Our target was an excisionase family DNA-binding protein from Mycobacteriaceae.

Target sequence: MAKKPRTVQPGTYLSIPEVALLIGVTEFSVREMIKDGRLKAYCLGPRIVRLKRDEVESAWQPYGVAR

Starting antibody Fv, with each chain numbered sequentially: VH: EVQLQQSGPELVKPGASVKISCKTSGYTFTLYSIYWVKQSLGKSLEWIGGNLPLVGATTYKQFFKGKATLTVDKSSSTAYMELRSLTSEDSAVYYCAREGEEDDSGLEFWGQGTSVTVSS VL: DIVMTQSQKFMSTSVGDRVSVTCKSSQNVGDKLAWYQQKPGQSPKALIYSASTRYSGVPDHFTGSGSGTDFTLTISNVQSADLAEYFCQQDKGDPSTFGGGTKLEIK

The predicted pose of the binder on its target:
Amino acid sequence: MAKKPRTVQPGTYLSIPEVALLIGVTEFSVREMIKDGRLKAYCLGPRIVRLKRDEVESAWQPYGVAR
Amino acid sequence: EVQLQQSGPELVKPGASVKISCKTSGYTFTLYSIYWVKQSLGKSLEWIGGNLPLVGATTYKQFFKGKATLTVDKSSSTAYMELRSLTSEDSAVYYCAREGEEDDSGLEFWGQGTSVTVSS
Amino acid sequence: DIVMTQSQKFMSTSVGDRVSVTCKSSQNVGDKLAWYQQKPGQSPKALIYSASTRYSGVPDHFTGSGSGTDFTLTISNVQSADLAEYFCQQDKGDPSTFGGGTKLEIK
Repeated sequence: MAKKPRTVQPGTYLSIPEVALLIGVTEFSVREMIKDGRLKAYCLGPRIVRLKRDEVESAWQPYGVAR
Repeated sequence: EVQLQQSGPELVKPGASVKISCKTSGYTFTLYSIYWVKQSLGKSLEWIGGNLPLVGATTYKQFFKGKATLTVDKSSSTAYMELRSLTSEDSAVYYCAREGEEDDSGLEFWGQGTSVTVSS
Repeated sequence: DIVMTQSQKFMSTSVGDRVSVTCKSSQNVGDKLAWYQQKPGQSPKALIYSASTRYSGVPDHFTGSGSGTDFTLTISNVQSADLAEYFCQQDKGDPSTFGGGTKLEIK
């Protein structure tokens, strides 16, 4: 397995802190989203956890569509 | 509050195995890594490896591959370290520790330690 | 492995003094450096992460500084309760490694 993912835009890999900044939440919230399946994470062991940028951006759901 | 409670002291014979438990409370077990650290008498701390249940990942320092087996039980919020084929060089205090809440934030919470004595 | 060196094994000081514990890494670790306090007969206690950030509840007379390869833990206005051994740890490289420790004695 390659040490660095071979990604082309938009498949850039982000760390948990980078995702937190990108979507405006805490790192704790990102970990909770990984736990409950709202976000998918990839790892190279417990010390390297990454999320694909395009998957994070695609995870958003519409809110308040019908009331 | 976050607490890590380790199993009690072990006095064992050479060649035996021991399994140390680290029962956690006060936080969601799966979100953070648990690491294990060895401290021999009069010596510094030595990192062994750890688990991140969130992603099902495990890592070991190379020296401890084949000596230690690190597992977790999500249902009981407990991490385990099994040490096998014990020798006098394995006599030490072993700690479990949880990483901090921020990424790369060291080992914030520590268990009380488990003394393992391997007698000949 | 990245070697962490704490060149002074023992340091002696007086209450009220300012003391600096140094730590040097064999490779650039950025700011991925933590400090721990271990009092006799106790488990380590986390003091500093990311080179300079105190954990919650850590007194502000502990300050961390440095980046790259040279790091310092400064204890200002030393208290008798600061009698302990202090360890640095890098978490940049794999495996993570600790310094050999510095024992602080209070006169």

The structures and binding effects here all came from a prediction model, so they are informed guesses rather than measurements.

The first mutant combined heavy T28P with light D91E, and predicted affinity decreased. Heavy T28 had rested against target K35, while light D91 had made a salt bridge and a backbone hydrogen bond to target R47. The model could not place the mutant reliably, and either mutation could have been responsible. The starting design remained the template, our best design so far.

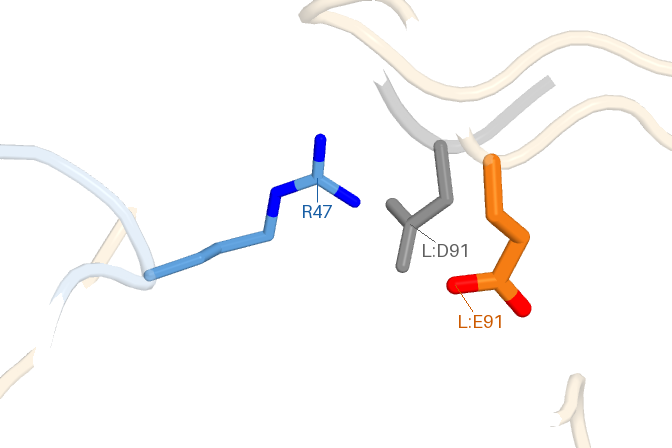
Light D91E beside target R47, with the old side chain in gray, the new one in orange and target residues in blue. Only one of the repeated predictions is pictured each time, with dashes for its possible hydrogen bonds; the discussion ignores those that don't recur across predictions.

Heavy L52F, in CDR-H2, was less likely to bind, by the model. The leucine had lain against target P46. No trustworthy pose emerged with phenylalanine, so we can only guess that the ring was too bulky.

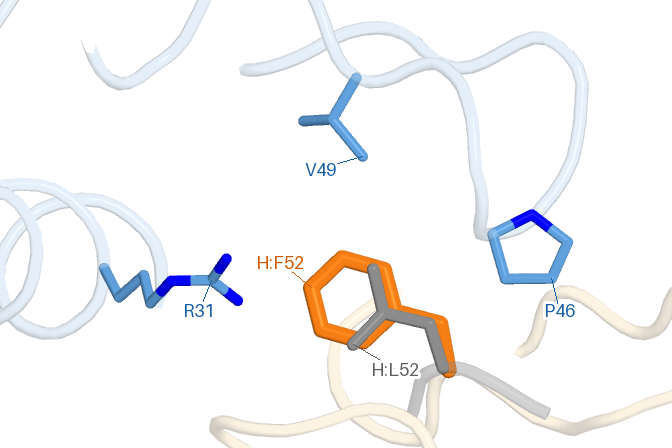
Heavy L52F laid onto the earlier design's pose, with target R31, P46 and V49.

Next door, heavy N51H left predicted affinity essentially unchanged. Asparagine and histidine both only grazed target P46, and the template stayed as it was.

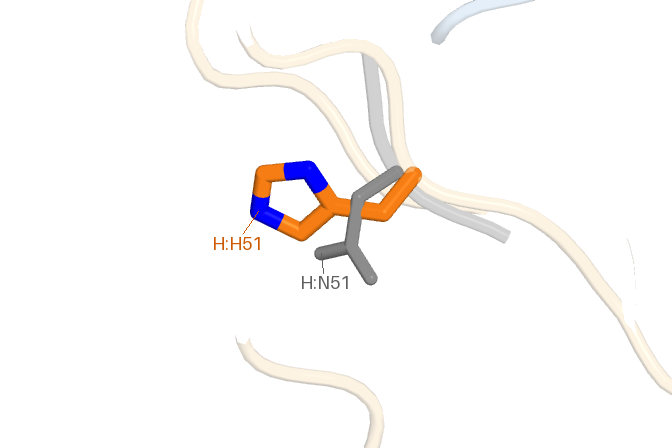
Heavy N51H, with no target residue close enough to be drawn.

With heavy T30D, in CDR-H1, predicted affinity increased sharply. The threonine had hardly reached target K35, whereas the aspartate formed a salt bridge with it. Giving that helix lysine an opposite charge probably explained the gain, and this mutant became the template.

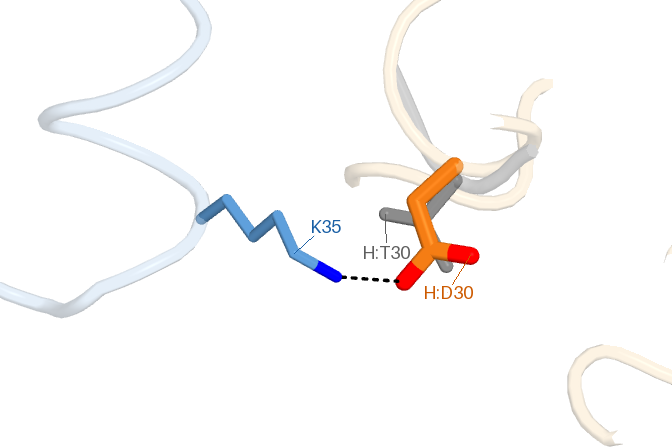
Heavy T30D beside target K35.

Heavy D103Y, in CDR-H3, was predicted to stabilize the complex. The tyrosine kept the aspartate's contact with target P17 and its backbone hydrogen bond to target E27. It gave up a salt bridge with target R31 but gained a hydrogen bond to target R50. The longer side chain, with its polar tip, apparently made that trade worthwhile, and the mutation joined the template.

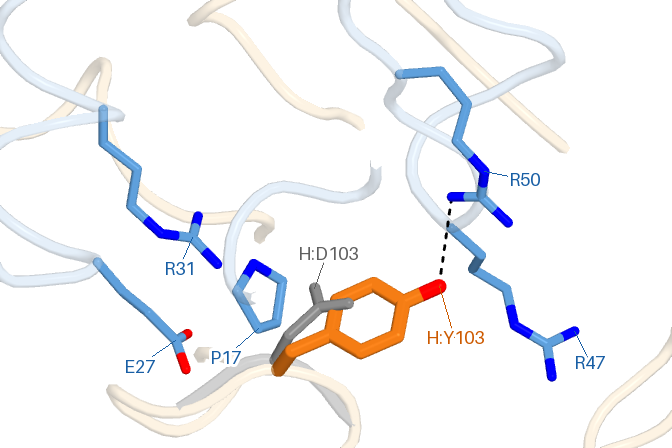
Heavy D103Y among target P17, E27, R31, R47 and R50.

In the same loop, heavy E99R made binding much less likely, by the model. The glutamate had formed a salt bridge with target R31, and the mutant had no dependable pose. Reversing the charge presumably turned attraction into repulsion, and the mutation was dropped.

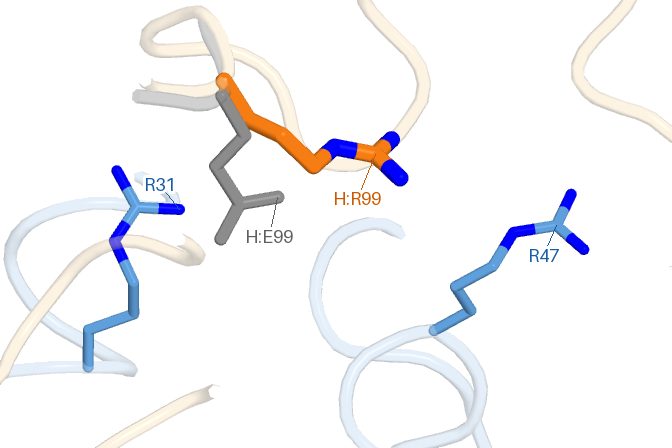
Heavy E99R with target R31 and R47.

For heavy Y32I, in CDR-H1, predicted affinity decreased steeply. The tyrosine had packed against target R31, which isoleucine scarcely touched. The heavy E99 salt bridge also disappeared, as did the packing of heavy Y35 and W47 on target R47. The aromatic ring may therefore have supported the fit around both arginines, and the template kept it.

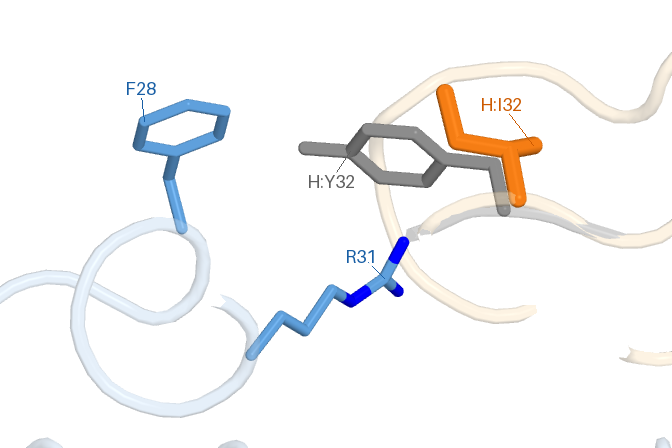
Heavy Y32I with target F28 and R31.

Heavy L31I was predicted to destabilize the complex and was not kept. The leucine had nestled among target F28, R31, E32 and K35, with its backbone hydrogen-bonded to R31. Isoleucine preserved all of this except the E32 contact, and heavy D30 gained packing on K35. Branching closer to the backbone perhaps suited this helix surface less well.

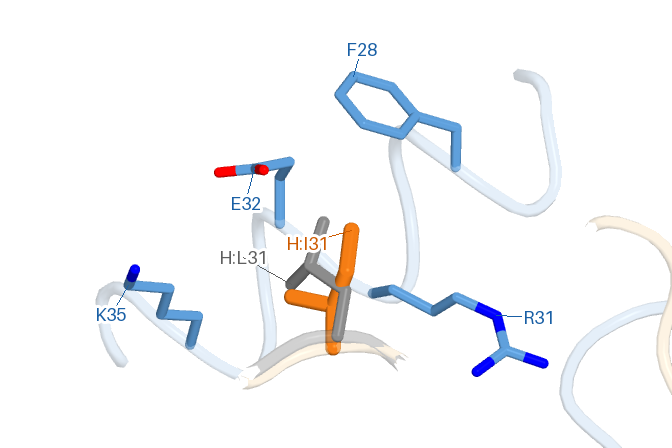
Heavy L31I against target F28, R31, E32 and K35.

The next mutant paired heavy E101D with heavy E102H in CDR-H3, and predicted affinity increased. Heavy 101 only brushed target E27 and R31, before and after. At heavy 102, a glutamate that had barely reached E27 became a histidine that hydrogen-bonded to it and packed against both it and target P17. Removing a negative charge near E27 may have helped, although neither mutation was tested alone. Both entered the template.

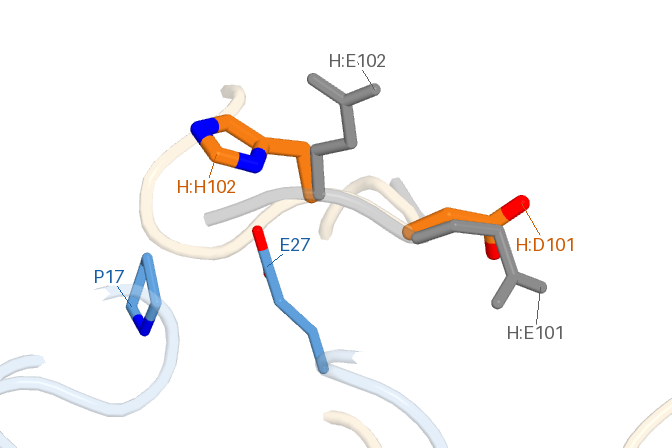
Heavy E102H and E101D with target P17 and E27.

Heavy H102K was about as likely to bind as the template, by the model, and was not adopted. The lysine lost the histidine's packing and hydrogen bond, and only skimmed target E27. Those contacts thus seemed dispensable, at least with a positive charge in their place.

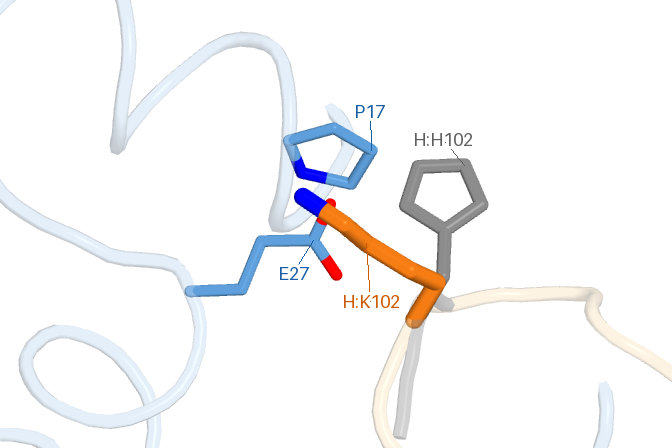
Heavy H102K with target P17 and E27.

Combining heavy T59G with light D94G made no appreciable difference to predicted affinity. Heavy 59 largely lost touch with target P46, and light 94 swapped its salt bridge with target R47 for a backbone hydrogen bond. Heavy A57 shifted its packing from P46 to target C43, and light G93 lost its hydrogen bond to R47. Meanwhile, heavy S33 and Y35 gained hydrogen bonds to the P46 backbone. Gains and losses may have cancelled, and the template stood.

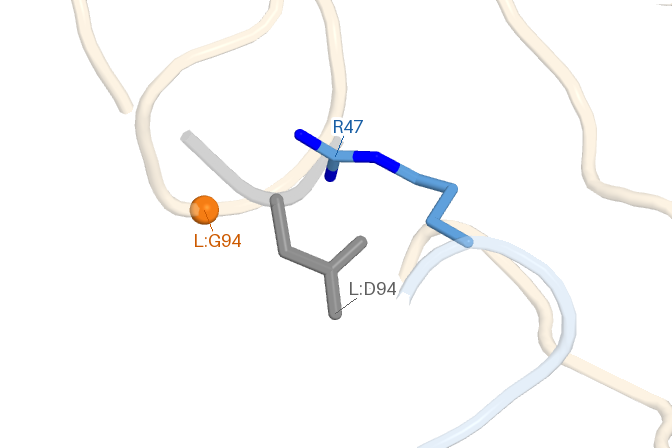
Light D94G beside target R47.

Heavy Y35V decreased predicted affinity and was set aside. The tyrosine had packed on target P46 and R47, while valine, probably too short to reach that loop, made no lasting contact. New packing between heavy V55 and target V49 evidently did not compensate.

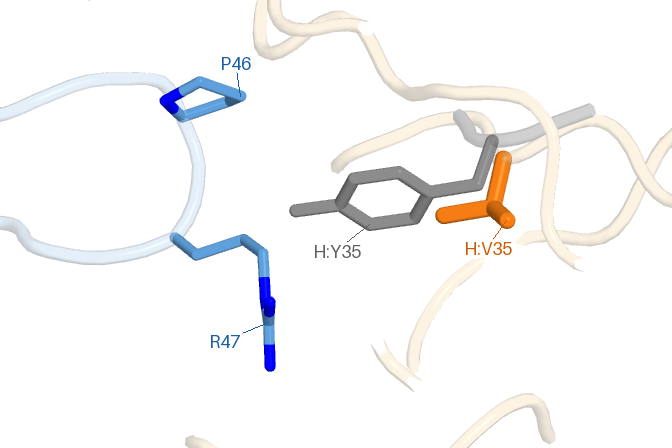
Heavy Y35V with target P46 and R47.

Together, heavy L52P and heavy E99F were predicted to destabilize the complex severely. They replaced the leucine on target P46 and the glutamate paired with target R31, and the model found no convincing pose. Other mutations at each position had already been unfavorable, so either or both could have contributed. Neither was kept.

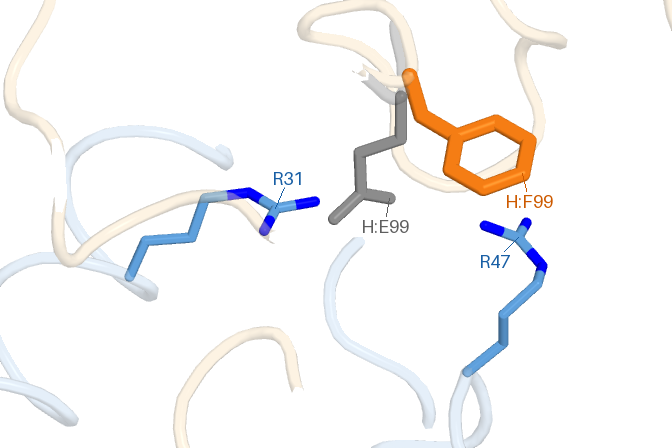
Heavy E99F with target R31 and R47.

With light K92Q, in CDR-L3, predicted affinity held roughly level, and the template was unchanged. Both side chains made only glancing contact with target R47. Heavy H102 lost its packing and hydrogen bond to target E27, again suggesting that these were not essential.

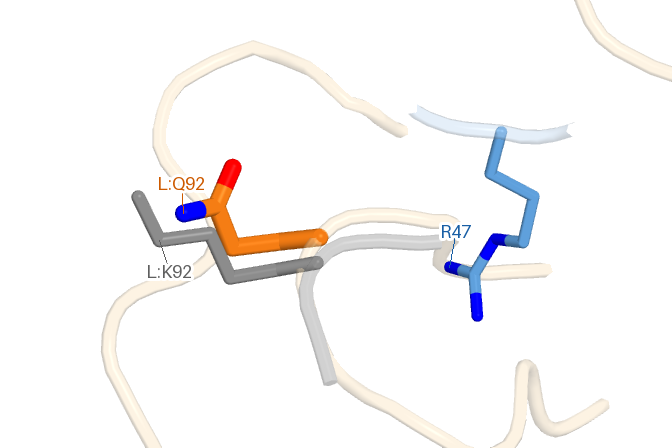
Light K92Q near target R47.

The mutant carrying heavy A57W and light G93D was far less likely to bind, by the model. The tryptophan added target L44 to the alanine's contacts with G45 and P46. However, light 93 lost its backbone hydrogen bond to target R47 and made no stable contact, despite its new negative charge. Heavy Y35 and W47 also came off R47, and heavy L54 came off target R31. One or both larger side chains may have pushed the partners out of register, and both were discarded.

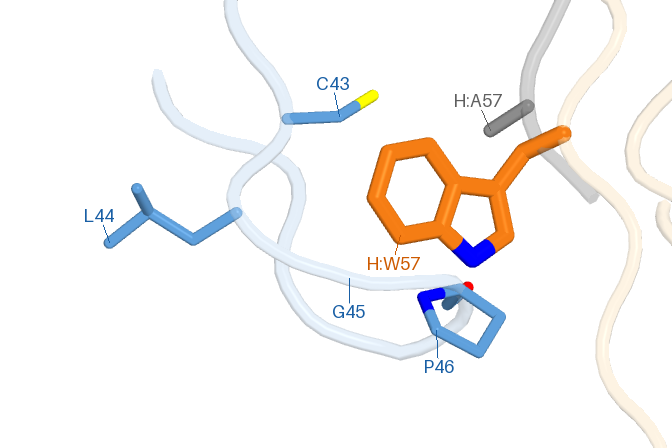
Heavy A57W with target C43, L44, G45 and P46.

Heavy E99D decreased predicted affinity. Aspartate kept the charge but lost the salt bridge to target R31, with no persistent contact in its place. Heavy L54 also lost its packing on R31, although heavy S33 gained a hydrogen bond to the target P46 backbone. Alongside E99R, this suggested that the position needed both a negative charge and glutamate's reach.

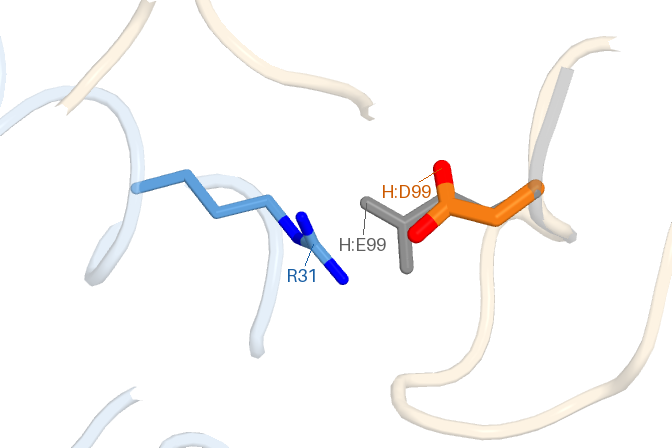
Heavy E99D beside target R31.

The best design was therefore the template carrying heavy T30D, E101D, E102H and D103Y. Its predicted affinity was far higher than the starting design's, and the modelled interface was moderately confident.

Final sequence: VH: EVQLQQSGPELVKPGASVKISCKTSGYTFDLYSIYWVKQSLGKSLEWIGGNLPLVGATTYKQFFKGKATLTVDKSSSTAYMELRSLTSEDSAVYYCAREGDHYDSGLEFWGQGTSVTVSS VL: DIVMTQSQKFMSTSVGDRVSVTCKSSQNVGDKLAWYQQKPGQSPKALIYSASTRYSGVPDHFTGSGSGTDFTLTISNVQSADLAEYFCQQDKGDPSTFGGGTKLEIK

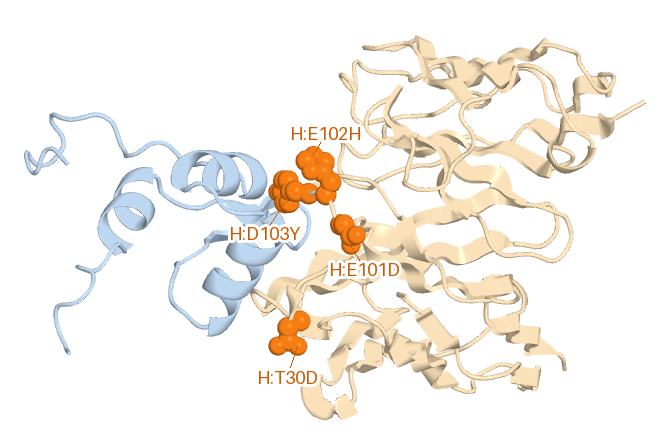
The whole final complex, with the target in pale blue, the binder in pale orange and side chains that differ from the start as orange spheres.

So what did this target want from a binder? Along its R31 and K35 helix, the predictions favored well-placed acids, with aspartate at heavy 30 for K35 and glutamate at heavy 99 for R31. They also favored leucine at heavy 31 and tyrosine at heavy 32 for packing. At the target's P46 and R47 loop, they favored leucine at heavy 52 and tyrosine at heavy 35. Heavy W47 and light D91 also held R47, although neither was tested alone.

In CDR-H3, the model preferred tyrosine at heavy 103, which in the final complex packed on target I16 and P17 and hydrogen-bonded to E27, R50 and the backbone of R47 and V49. Histidine and lysine served about equally at heavy 102, near target E27.

The predictions argued against reversing or shortening the acid at heavy 99, trading the heavy 32 or 35 tyrosine for a smaller branched residue, putting phenylalanine at heavy 52, and enlarging heavy 57 and light 93 together.